The target is a nucleoside deaminase from Deinococcus: AMGEALAQAHEAARAQEVPVGAVVLGPAGQVVGRGRNTSREHGDMTRHAELAALRDAARTLDTPYLSGCTLVVTLEPCPMCLGAALEARIGHVVYGAANPKAGALGGVTDLLAAHWGHTPTVTGGVRAHEAARLLKDVFGRLREDRHQDDR

The starting design is a 73-residue minibinder: EEIVGAYLYVKQSNGWFDRILSDKTEVKDNIIYAYLKKDLKITDKLYFFLRYKSGDVEYVPILSVSNVEIIRQ

Folding the sequences together gives this model.
């Protein structure tokens, strides 16, 4: 399943987006939602991979509640996306690389320190080196482009 | 390096880290306070996800960390 999320991340990279990808798995382990970052394409910084995958899963399953579903994402989710997963009642969150810049599962804050009526399980570090390398490659390229443009 | 956040995980045999939410931690003055239930065994598989003041993060075995206070509950 992380492979499917990584494929979405690679699609984001090809589209000149932050290379984050996500899928939602149904209770039987089947992919029911997919998403990648499309923030630049839509001019909307809320267009994160996790939100796209959650919306896609809700549509596919024809329900706003994703109980028993698993969110799989290449990068530790930010507070916005983790909040969305909590709202959707996601049962399990699986992430790849740590997100020290914006992660809500320890990176910049721990959103699960609060008492929620529904708390997902969390697994991290899943194929983290692959996810981190992709992020490093894309951010390295973006820094080079910015320096050239700002000259 | 000064620690500003610490979160409990168990490292699985496949190298993945499962978050422990039932046992709480807090960091104060570069000391990790780990409030562990009496039945949680401290083994070489018990890890902290650490956040440093520098912004760096890493997973570190709890047994390798010296500035930890264990409080059994």
């Amino acid at each position: 399943a992380m492979g499917e999320a990584l494929a979405q991340a690679h699609e984001a990279a090809r589209a000149q987006e932050v290379p984050v990808g996500a899928v939602v798995l149904g209770p039987a382990g089947q992919v029911v939602g997919r998403g990648r970052n499309t923030s630049r394409e839509h001019g909307d910084m809320t267009r994160h991979a996790e939100l796209a995958a959650l919306r896609d899963a809700a549509r596919t399953l024809d329900t706003p509640y994703l109980s028993g579903c698993t969110l799989v994402v290449t990068l530790e989710p930010c507070p916005m996306c983790l909040g969305a997963a909590l709202e959707a009642r996601i049962g399990h969150v699986v992430y790849g690389a740590a997100n020290p810049k914006a992660g809500a599962l320890g990176g910049v804050t721990d959103l699960l320190a609060a008492h929620w009526g529904h708390t997902p399980t969390v697994t991290g570090g899943v194929r983290a080196h692959e996810a981190a390398r992709l992020l490093k490659d894309v951010f390295g390229r973006l820094r080079e482009d910015r320096h050239q443009d700002d000259r | 390096e000064e620690i500003v956040g610490a979160y409990l995980y168990v490292k699985q045999s496949n190298g993945w880290f499962d978050r422990i939410l039932s046992d709480k931690t807090e960091v104060k003055d570069n000391i990790i306070y780990a409030y562990l239930k009496k039945d949680l065994k401290i083994t070489d598989k018990l890890y902290f996800f650490l956040r440093y003041k520098s912004g760096d993060v890493e997973y570190v075995p709890i047994l390798s960390v010296s500035n930890v206070e264990i409080i059994r509950q």

The site combines strand residues Tyr95 and Val122 to Gly124, loop residues including Ala98, Pro100, Leu105 to Val108 and Asp110, and the helical Leu112. The binder's second strand pairs with the target through backbone hydrogen bonds, from its Phe17 to Gly124 and from its Arg19 to Val122. Throughout, residues numbered up to 73 are the binder's, and higher ones are the target's.

All structures here are computed, and each effect comes from comparing predicted interfaces, not from measurement. Each variant is built on and judged against the incumbent, the best design so far.

## Y7Q

Tyr7, on the binder's first strand, lies against target Gly106 and Asp110. Y7Q leaves the predicted hold on the target tighter, and the variant becomes the incumbent. Gln7 keeps only the Asp110 contact. A slimmer, neutral polar side chain probably suits this acidic loop better than a ring does.

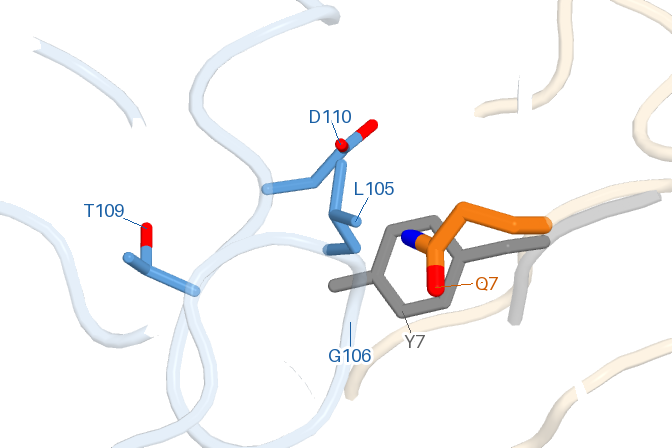
Y7Q, with the old side chain gray, the new one orange, and target Leu105, Gly106, Thr109 and Asp110 blue. The close-ups each come from a single predicted structure, whose polar contacts are dashed; the text counts only contacts that most of the models share.

## L21K

Leu21, in a binder loop, rests on target Leu112. With L21K applied, predicted binding is roughly maintained, and the incumbent stays. Lys21 lies along Thr119 to Thr121 and hydrogen-bonds to the side chain and backbone of Thr119. Arg19 picks up Leu112, while Arg51 loses its hydrogen bond to the Val108 backbone, so gains and losses may cancel.

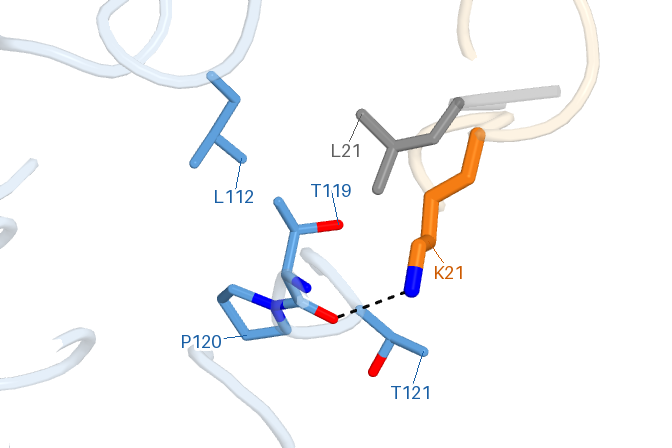
L21K beside target Leu112, Thr119, Pro120 and Thr121.

## Q7K

Gln7 touches target Asp110. Q7K is computed to be strongly unfavorable, and the binder has no reliable placement. No contacts are available to explain this, but a nearby carboxylate evidently does not guarantee that a positive charge will fit.

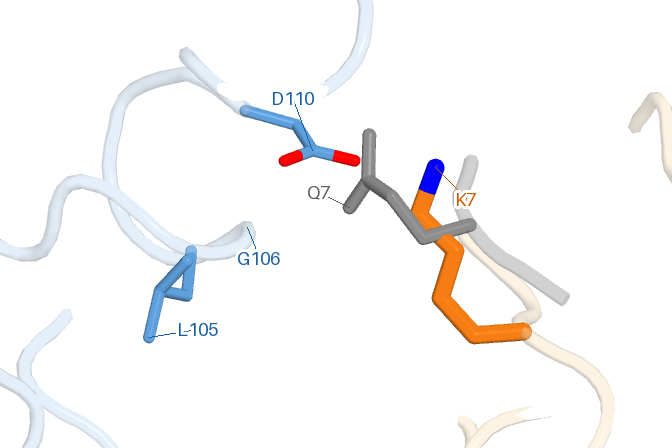
Q7K near target Leu105, Gly106 and Asp110.

## R19N/R51Y

Arg19 forms a salt bridge with target Asp110 and lies against its strand partner, Val122. Arg51, on the fifth strand, touches Val108 and hydrogen-bonds to the backbones of Gly106 and Val108. In the incumbent, R19N/R51Y seems highly unfavorable to predicted binding. No dependable binding mode emerges, and losing either arginine's polar contacts could be responsible.

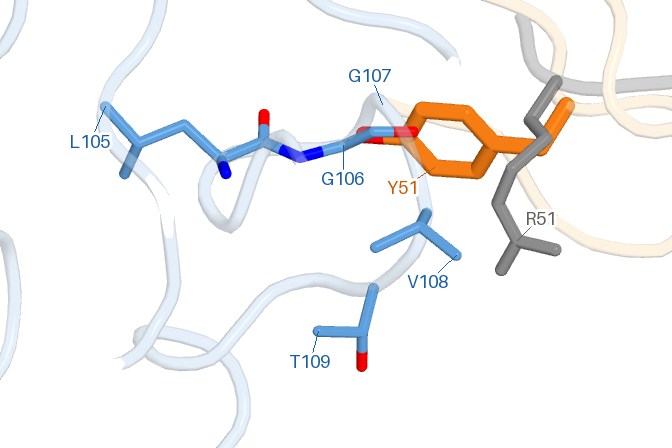
R51Y, laid onto the incumbent's pose, beside target Leu105 to Thr109.

## D18N/Y59W

Asp18 hydrogen-bonds to target Thr123, and Tyr59, on the sixth strand, to Tyr95. Given D18N/Y59W, the binder is expected to bind better, and both mutations are carried forward. Asn18 keeps the Thr123 bond without a charge, while Trp59 trades a hydrogen bond for packing against Tyr95 and Gly124. The broader ring may cover this surface better, but neither mutation is tested alone.

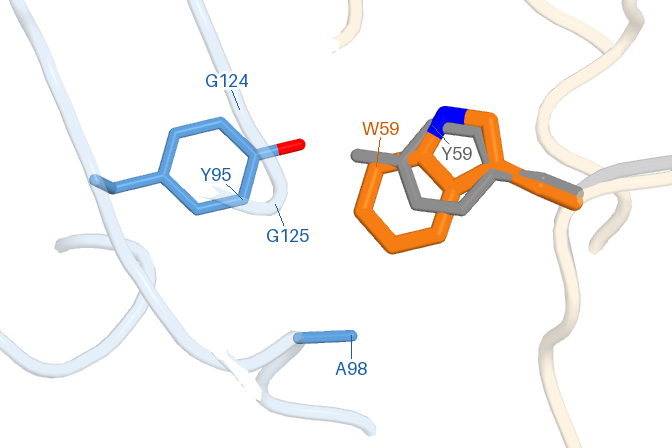
Y59W with target Tyr95, Ala98, Gly124 and Gly125.

## Q12R

Gln12, on the first strand, makes no lasting contact with the target. Q12R leaves the modelled hold looser and is dropped. Arg12 only grazes Thr123, which does not explain the loss.

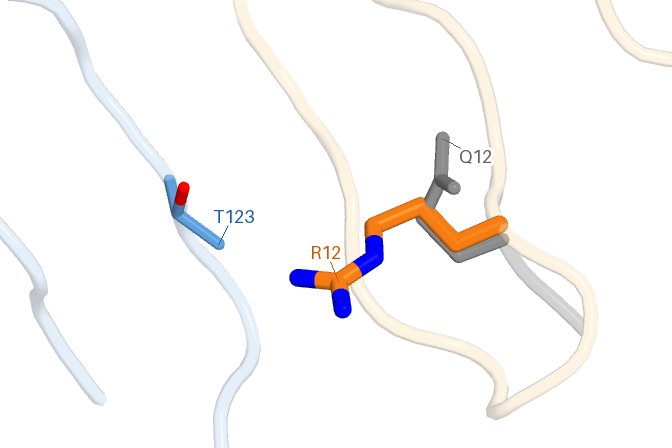
Q12R near target Thr123.

## Q7Y/Q12R

Gln7 meets target Asp110, whereas Gln12 has no steady partner. With Q7Y/Q12R applied, predicted binding is greatly reduced. Tyr7 again lies on Gly106 and Asp110, and Arg12 brushes Thr123. Since Q12R alone costs less, the restored ring probably adds to the penalty, consistent with the gain from Y7Q.

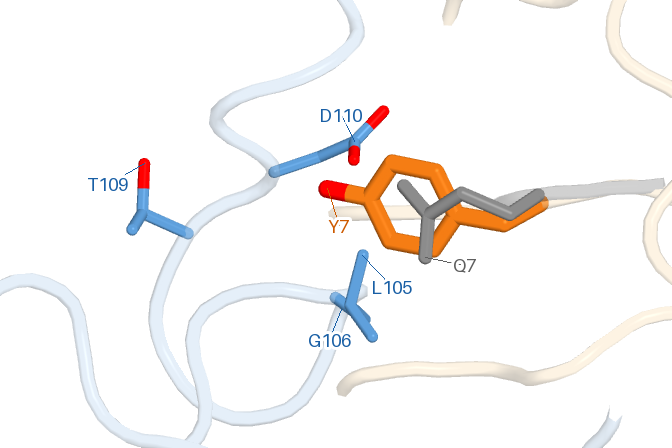
Q7Y beside target Leu105, Gly106, Thr109 and Asp110.

## Q7W

Tryptophan replaces the Gln7 amide that sits against target Asp110. The computed effect is strongly unfavorable. Trp7 contacts Gly106 and Asp110 and hydrogen-bonds to the latter, and Trp59 gains Ala98. However, Leu21 leaves Leu112 and Val57 leaves Gly107. The bulky ring may win its local contacts by disturbing the wider fit.

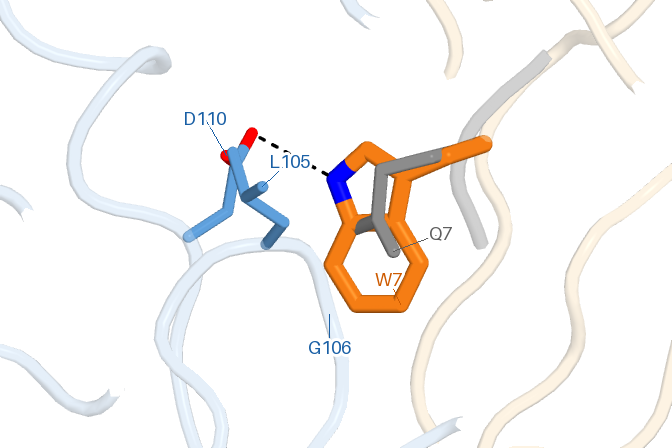
Q7W with target Leu105, Gly106 and Asp110.

## Q7F/R19P

Gln7 and Arg19 both engage target Asp110, and Arg19 also pairs with Val122. Placed in the incumbent, Q7F/R19P appears very damaging to predicted binding. The binder cannot be positioned with confidence. Proline lacks the backbone NH used in strand pairing and cannot form a salt bridge, while phenylalanine returns a ring to position 7; either may contribute.

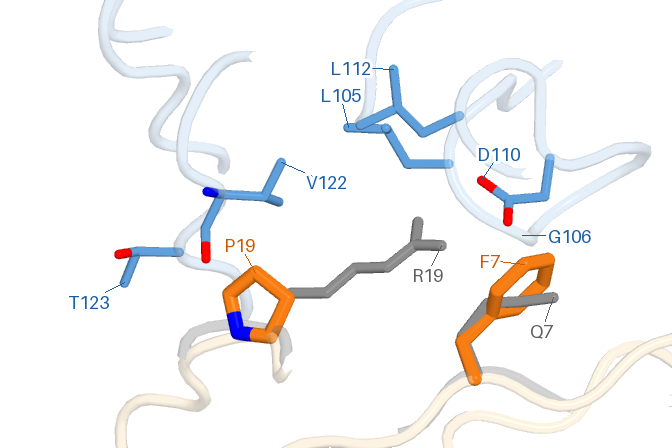
Q7F/R19P, laid onto the incumbent's pose, near target Gly106, Asp110, Leu112 and Val122.

## R51I/G55T

Arg51 bonds to the target backbone at Gly106 and Val108, and Gly55 skims Pro100. If given R51I/G55T, the binder is expected to bind far worse. Its placement becomes uncertain. Isoleucine cannot replace arginine's hydrogen bonds, and threonine may crowd the space glycine leaves open, but the two effects cannot be separated.

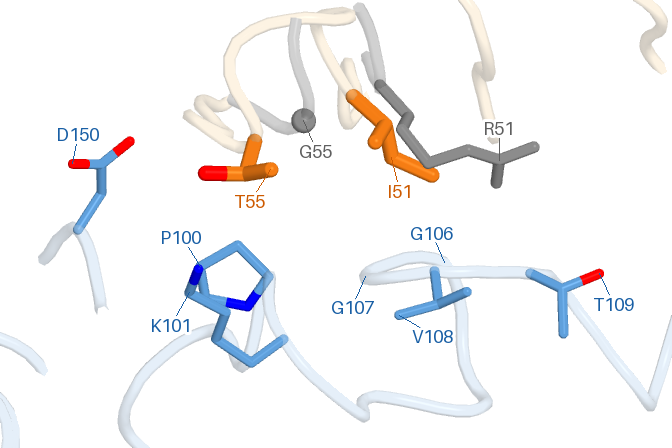
R51I/G55T with target Pro100, Lys101 and Gly106 to Thr109.

## F49S

Phe49, on the fifth strand, lies over target Ala98 and Gly106. F49S leaves the predicted hold much looser. Ser49 has no lasting contact, and although Val57 gains Ala98, the packing of Gln7 with Asp110, Arg51 with Val108 and Val57 with Gly107 disappears. The ring probably fills the space above two small residues and steadies its neighbors.

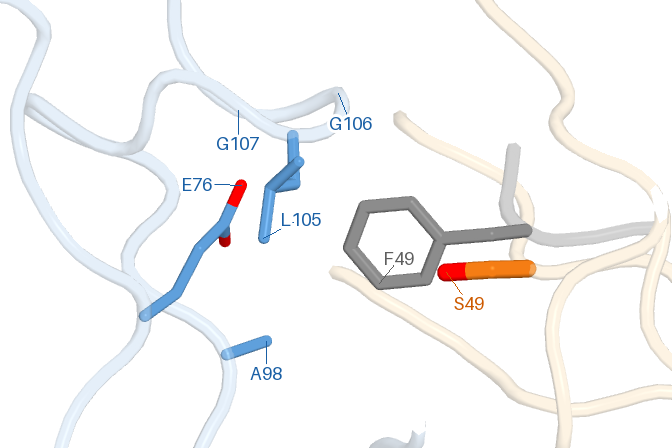
F49S near target Glu76, Ala98 and Leu105 to Gly107.

## L21R/V57A

In this incumbent, Leu21 touches target Leu112 and Thr119, and Val57, on the sixth strand, meets Pro100 and Gly107. With L21R/V57A applied, modelled binding is sharply reduced, and no trustworthy arrangement remains. The earlier tolerance of Lys21 casts suspicion on the loss of valine's packing, although arginine need not behave like lysine.

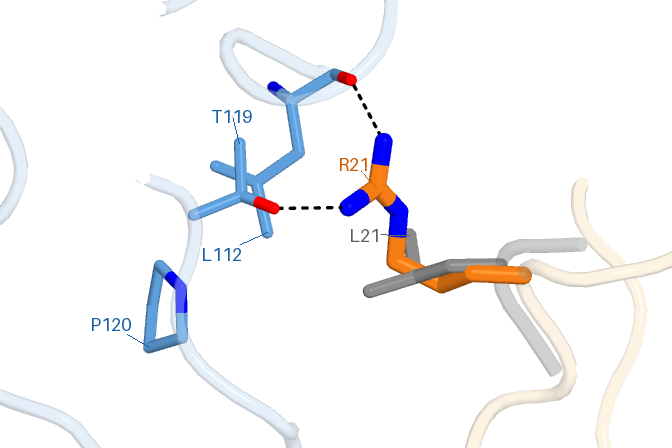
L21R beside target Leu112, Thr119 and Pro120.

## W16A/S64K

Trp16, on the second strand, rests on target Thr123 and Val126, while loop residue Ser64 has no steady contact. W16A/S64K is computed to be favorable, and the variant becomes the incumbent. Ala16 only brushes Thr123 to Val126, and Lys64 finds no lasting partner. These contacts do not explain the gain, and neither mutation can be credited alone.

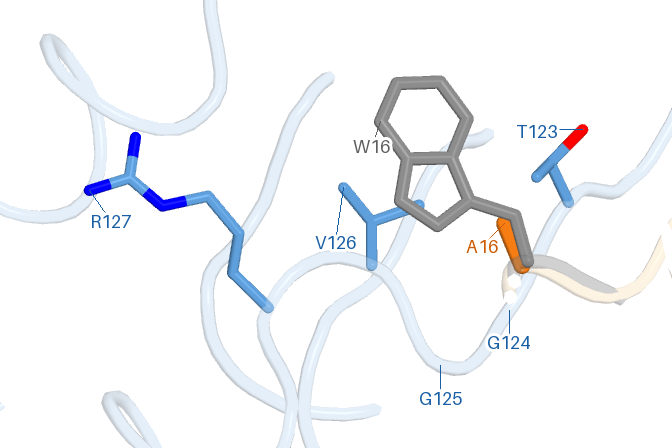
W16A alongside target Thr123 to Arg127.

## R19K

Arg19 still bridges to target Asp110 and pairs with Val122. It seems that R19K is strongly unfavorable to predicted binding. Lys19 nevertheless retains both interactions and adds Leu112, so the contacts do not account for the result. Arginine's flat guanidinium group may offer a hydrogen-bonding geometry that an amine cannot match.

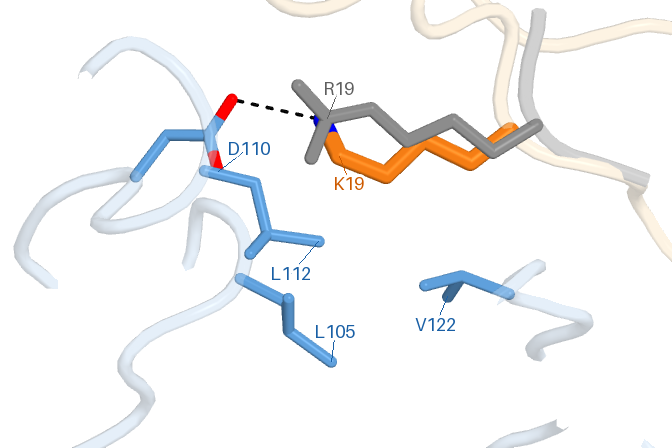
R19K with target Leu105, Asp110, Leu112 and Val122.

## Q7R/F49L

Gln7 adjoins target Asp110, and Phe49 covers Ala98 and Gly106. Given Q7R/F49L, the binder is predicted to bind far worse, with no well-defined position. The result echoes the earlier losses from a positive charge at 7 and from removing the ring at 49, without showing which matters more.

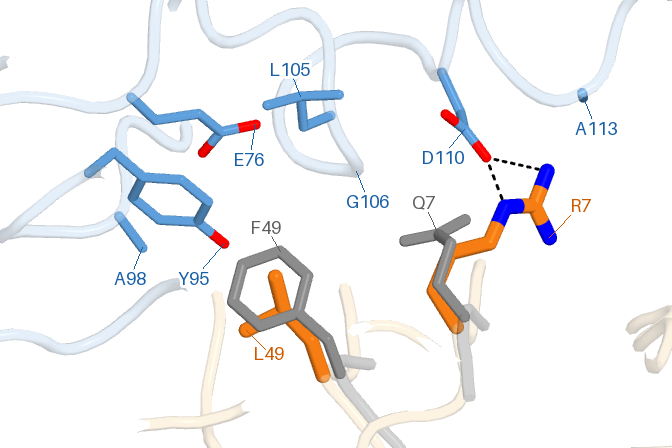
Q7R/F49L near target Tyr95, Ala98, Gly106 and Asp110.

## F49N

An amide replaces the Phe49 ring over target Ala98 and Gly106. F49N leaves the computed hold much looser. Asn49 scarcely reaches Tyr95, Gln7 loses Asp110, and Val57 gains Ala98. Arg51 exchanges its packing with Val108 for Gly106 and forms a salt bridge with Glu76. As with serine, these rearrangements apparently cannot replace the ring's nonpolar surface.

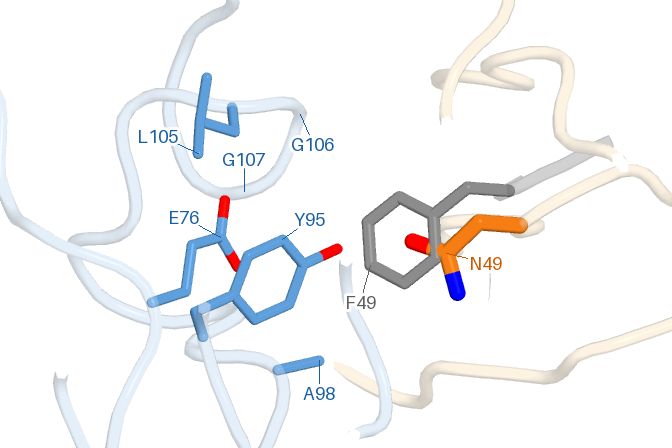
F49N with target Glu76, Tyr95, Ala98 and Gly106.

## R19I

Arg19 engages target Asp110 through its charge and Val122 through backbone pairing and packing. With R19I applied, expected binding is greatly reduced, and the binder has no reliable pose. Isoleucine generally suits strands, so the likelier problem is the loss of arginine's reach and guanidinium group.

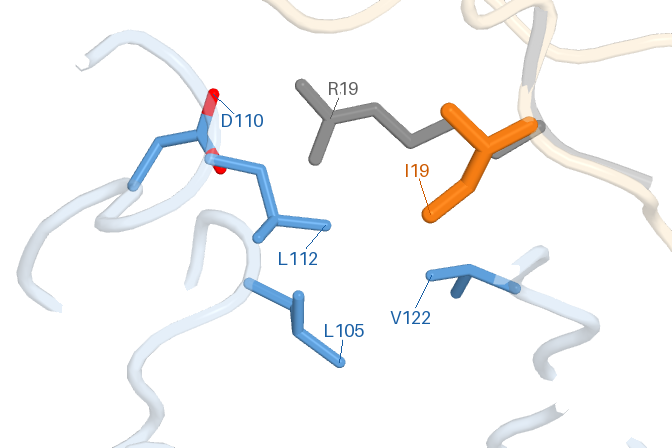
R19I, laid onto the incumbent's pose, near target Leu105, Asp110, Leu112 and Val122.

## The final design

The best design carries Y7Q/W16A/D18N/Y59W/S64K and is predicted to bind far better than the start, through a confidently modelled interface: EEIVGAQLYVKQSNGAFNRILSDKTEVKDNIIYAYLKKDLKITDKLYFFLRYKSGDVEWVPILKVSNVEIIRQ

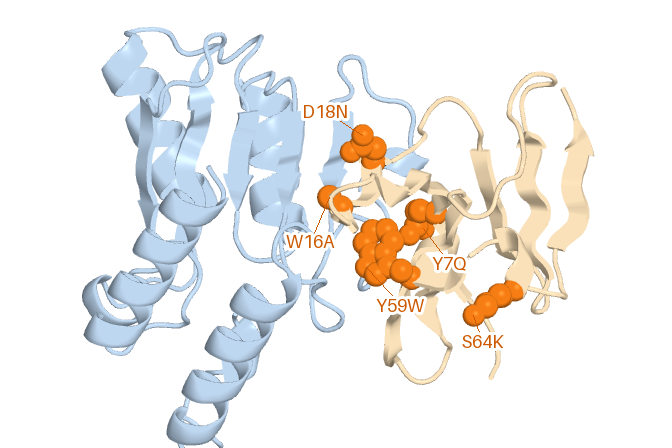
The final complex, with the target pale blue, the binder pale orange, and side chains that differ from the start as orange spheres.

## What the target asks of a binder

The predictions favor a binder strand paired with target Val122 and Gly124 through positions 19 and 17. They call for arginine at 19, facing Asp110, where even lysine falls far short. Position 7 does best with the neutral amide of glutamine, and position 49 with a phenyl ring over Ala98 and Gly106.

Evidence from paired mutations, which is less certain, supports keeping Arg51 against Val108 and the nonpolar Val57 against Pro100 and Gly107. It also favors Asn18 at Thr123 together with Trp59 over Gly124, and a small Ala16 together with Lys64. Tyr9 keeps its hydrogen bond to target Tyr95 but is untested, while position 21 accepts leucine or lysine.

The predictions argue against aromatic or positively charged side chains at 7, small polar ones at 49, arginine at 12, and replacing Arg19.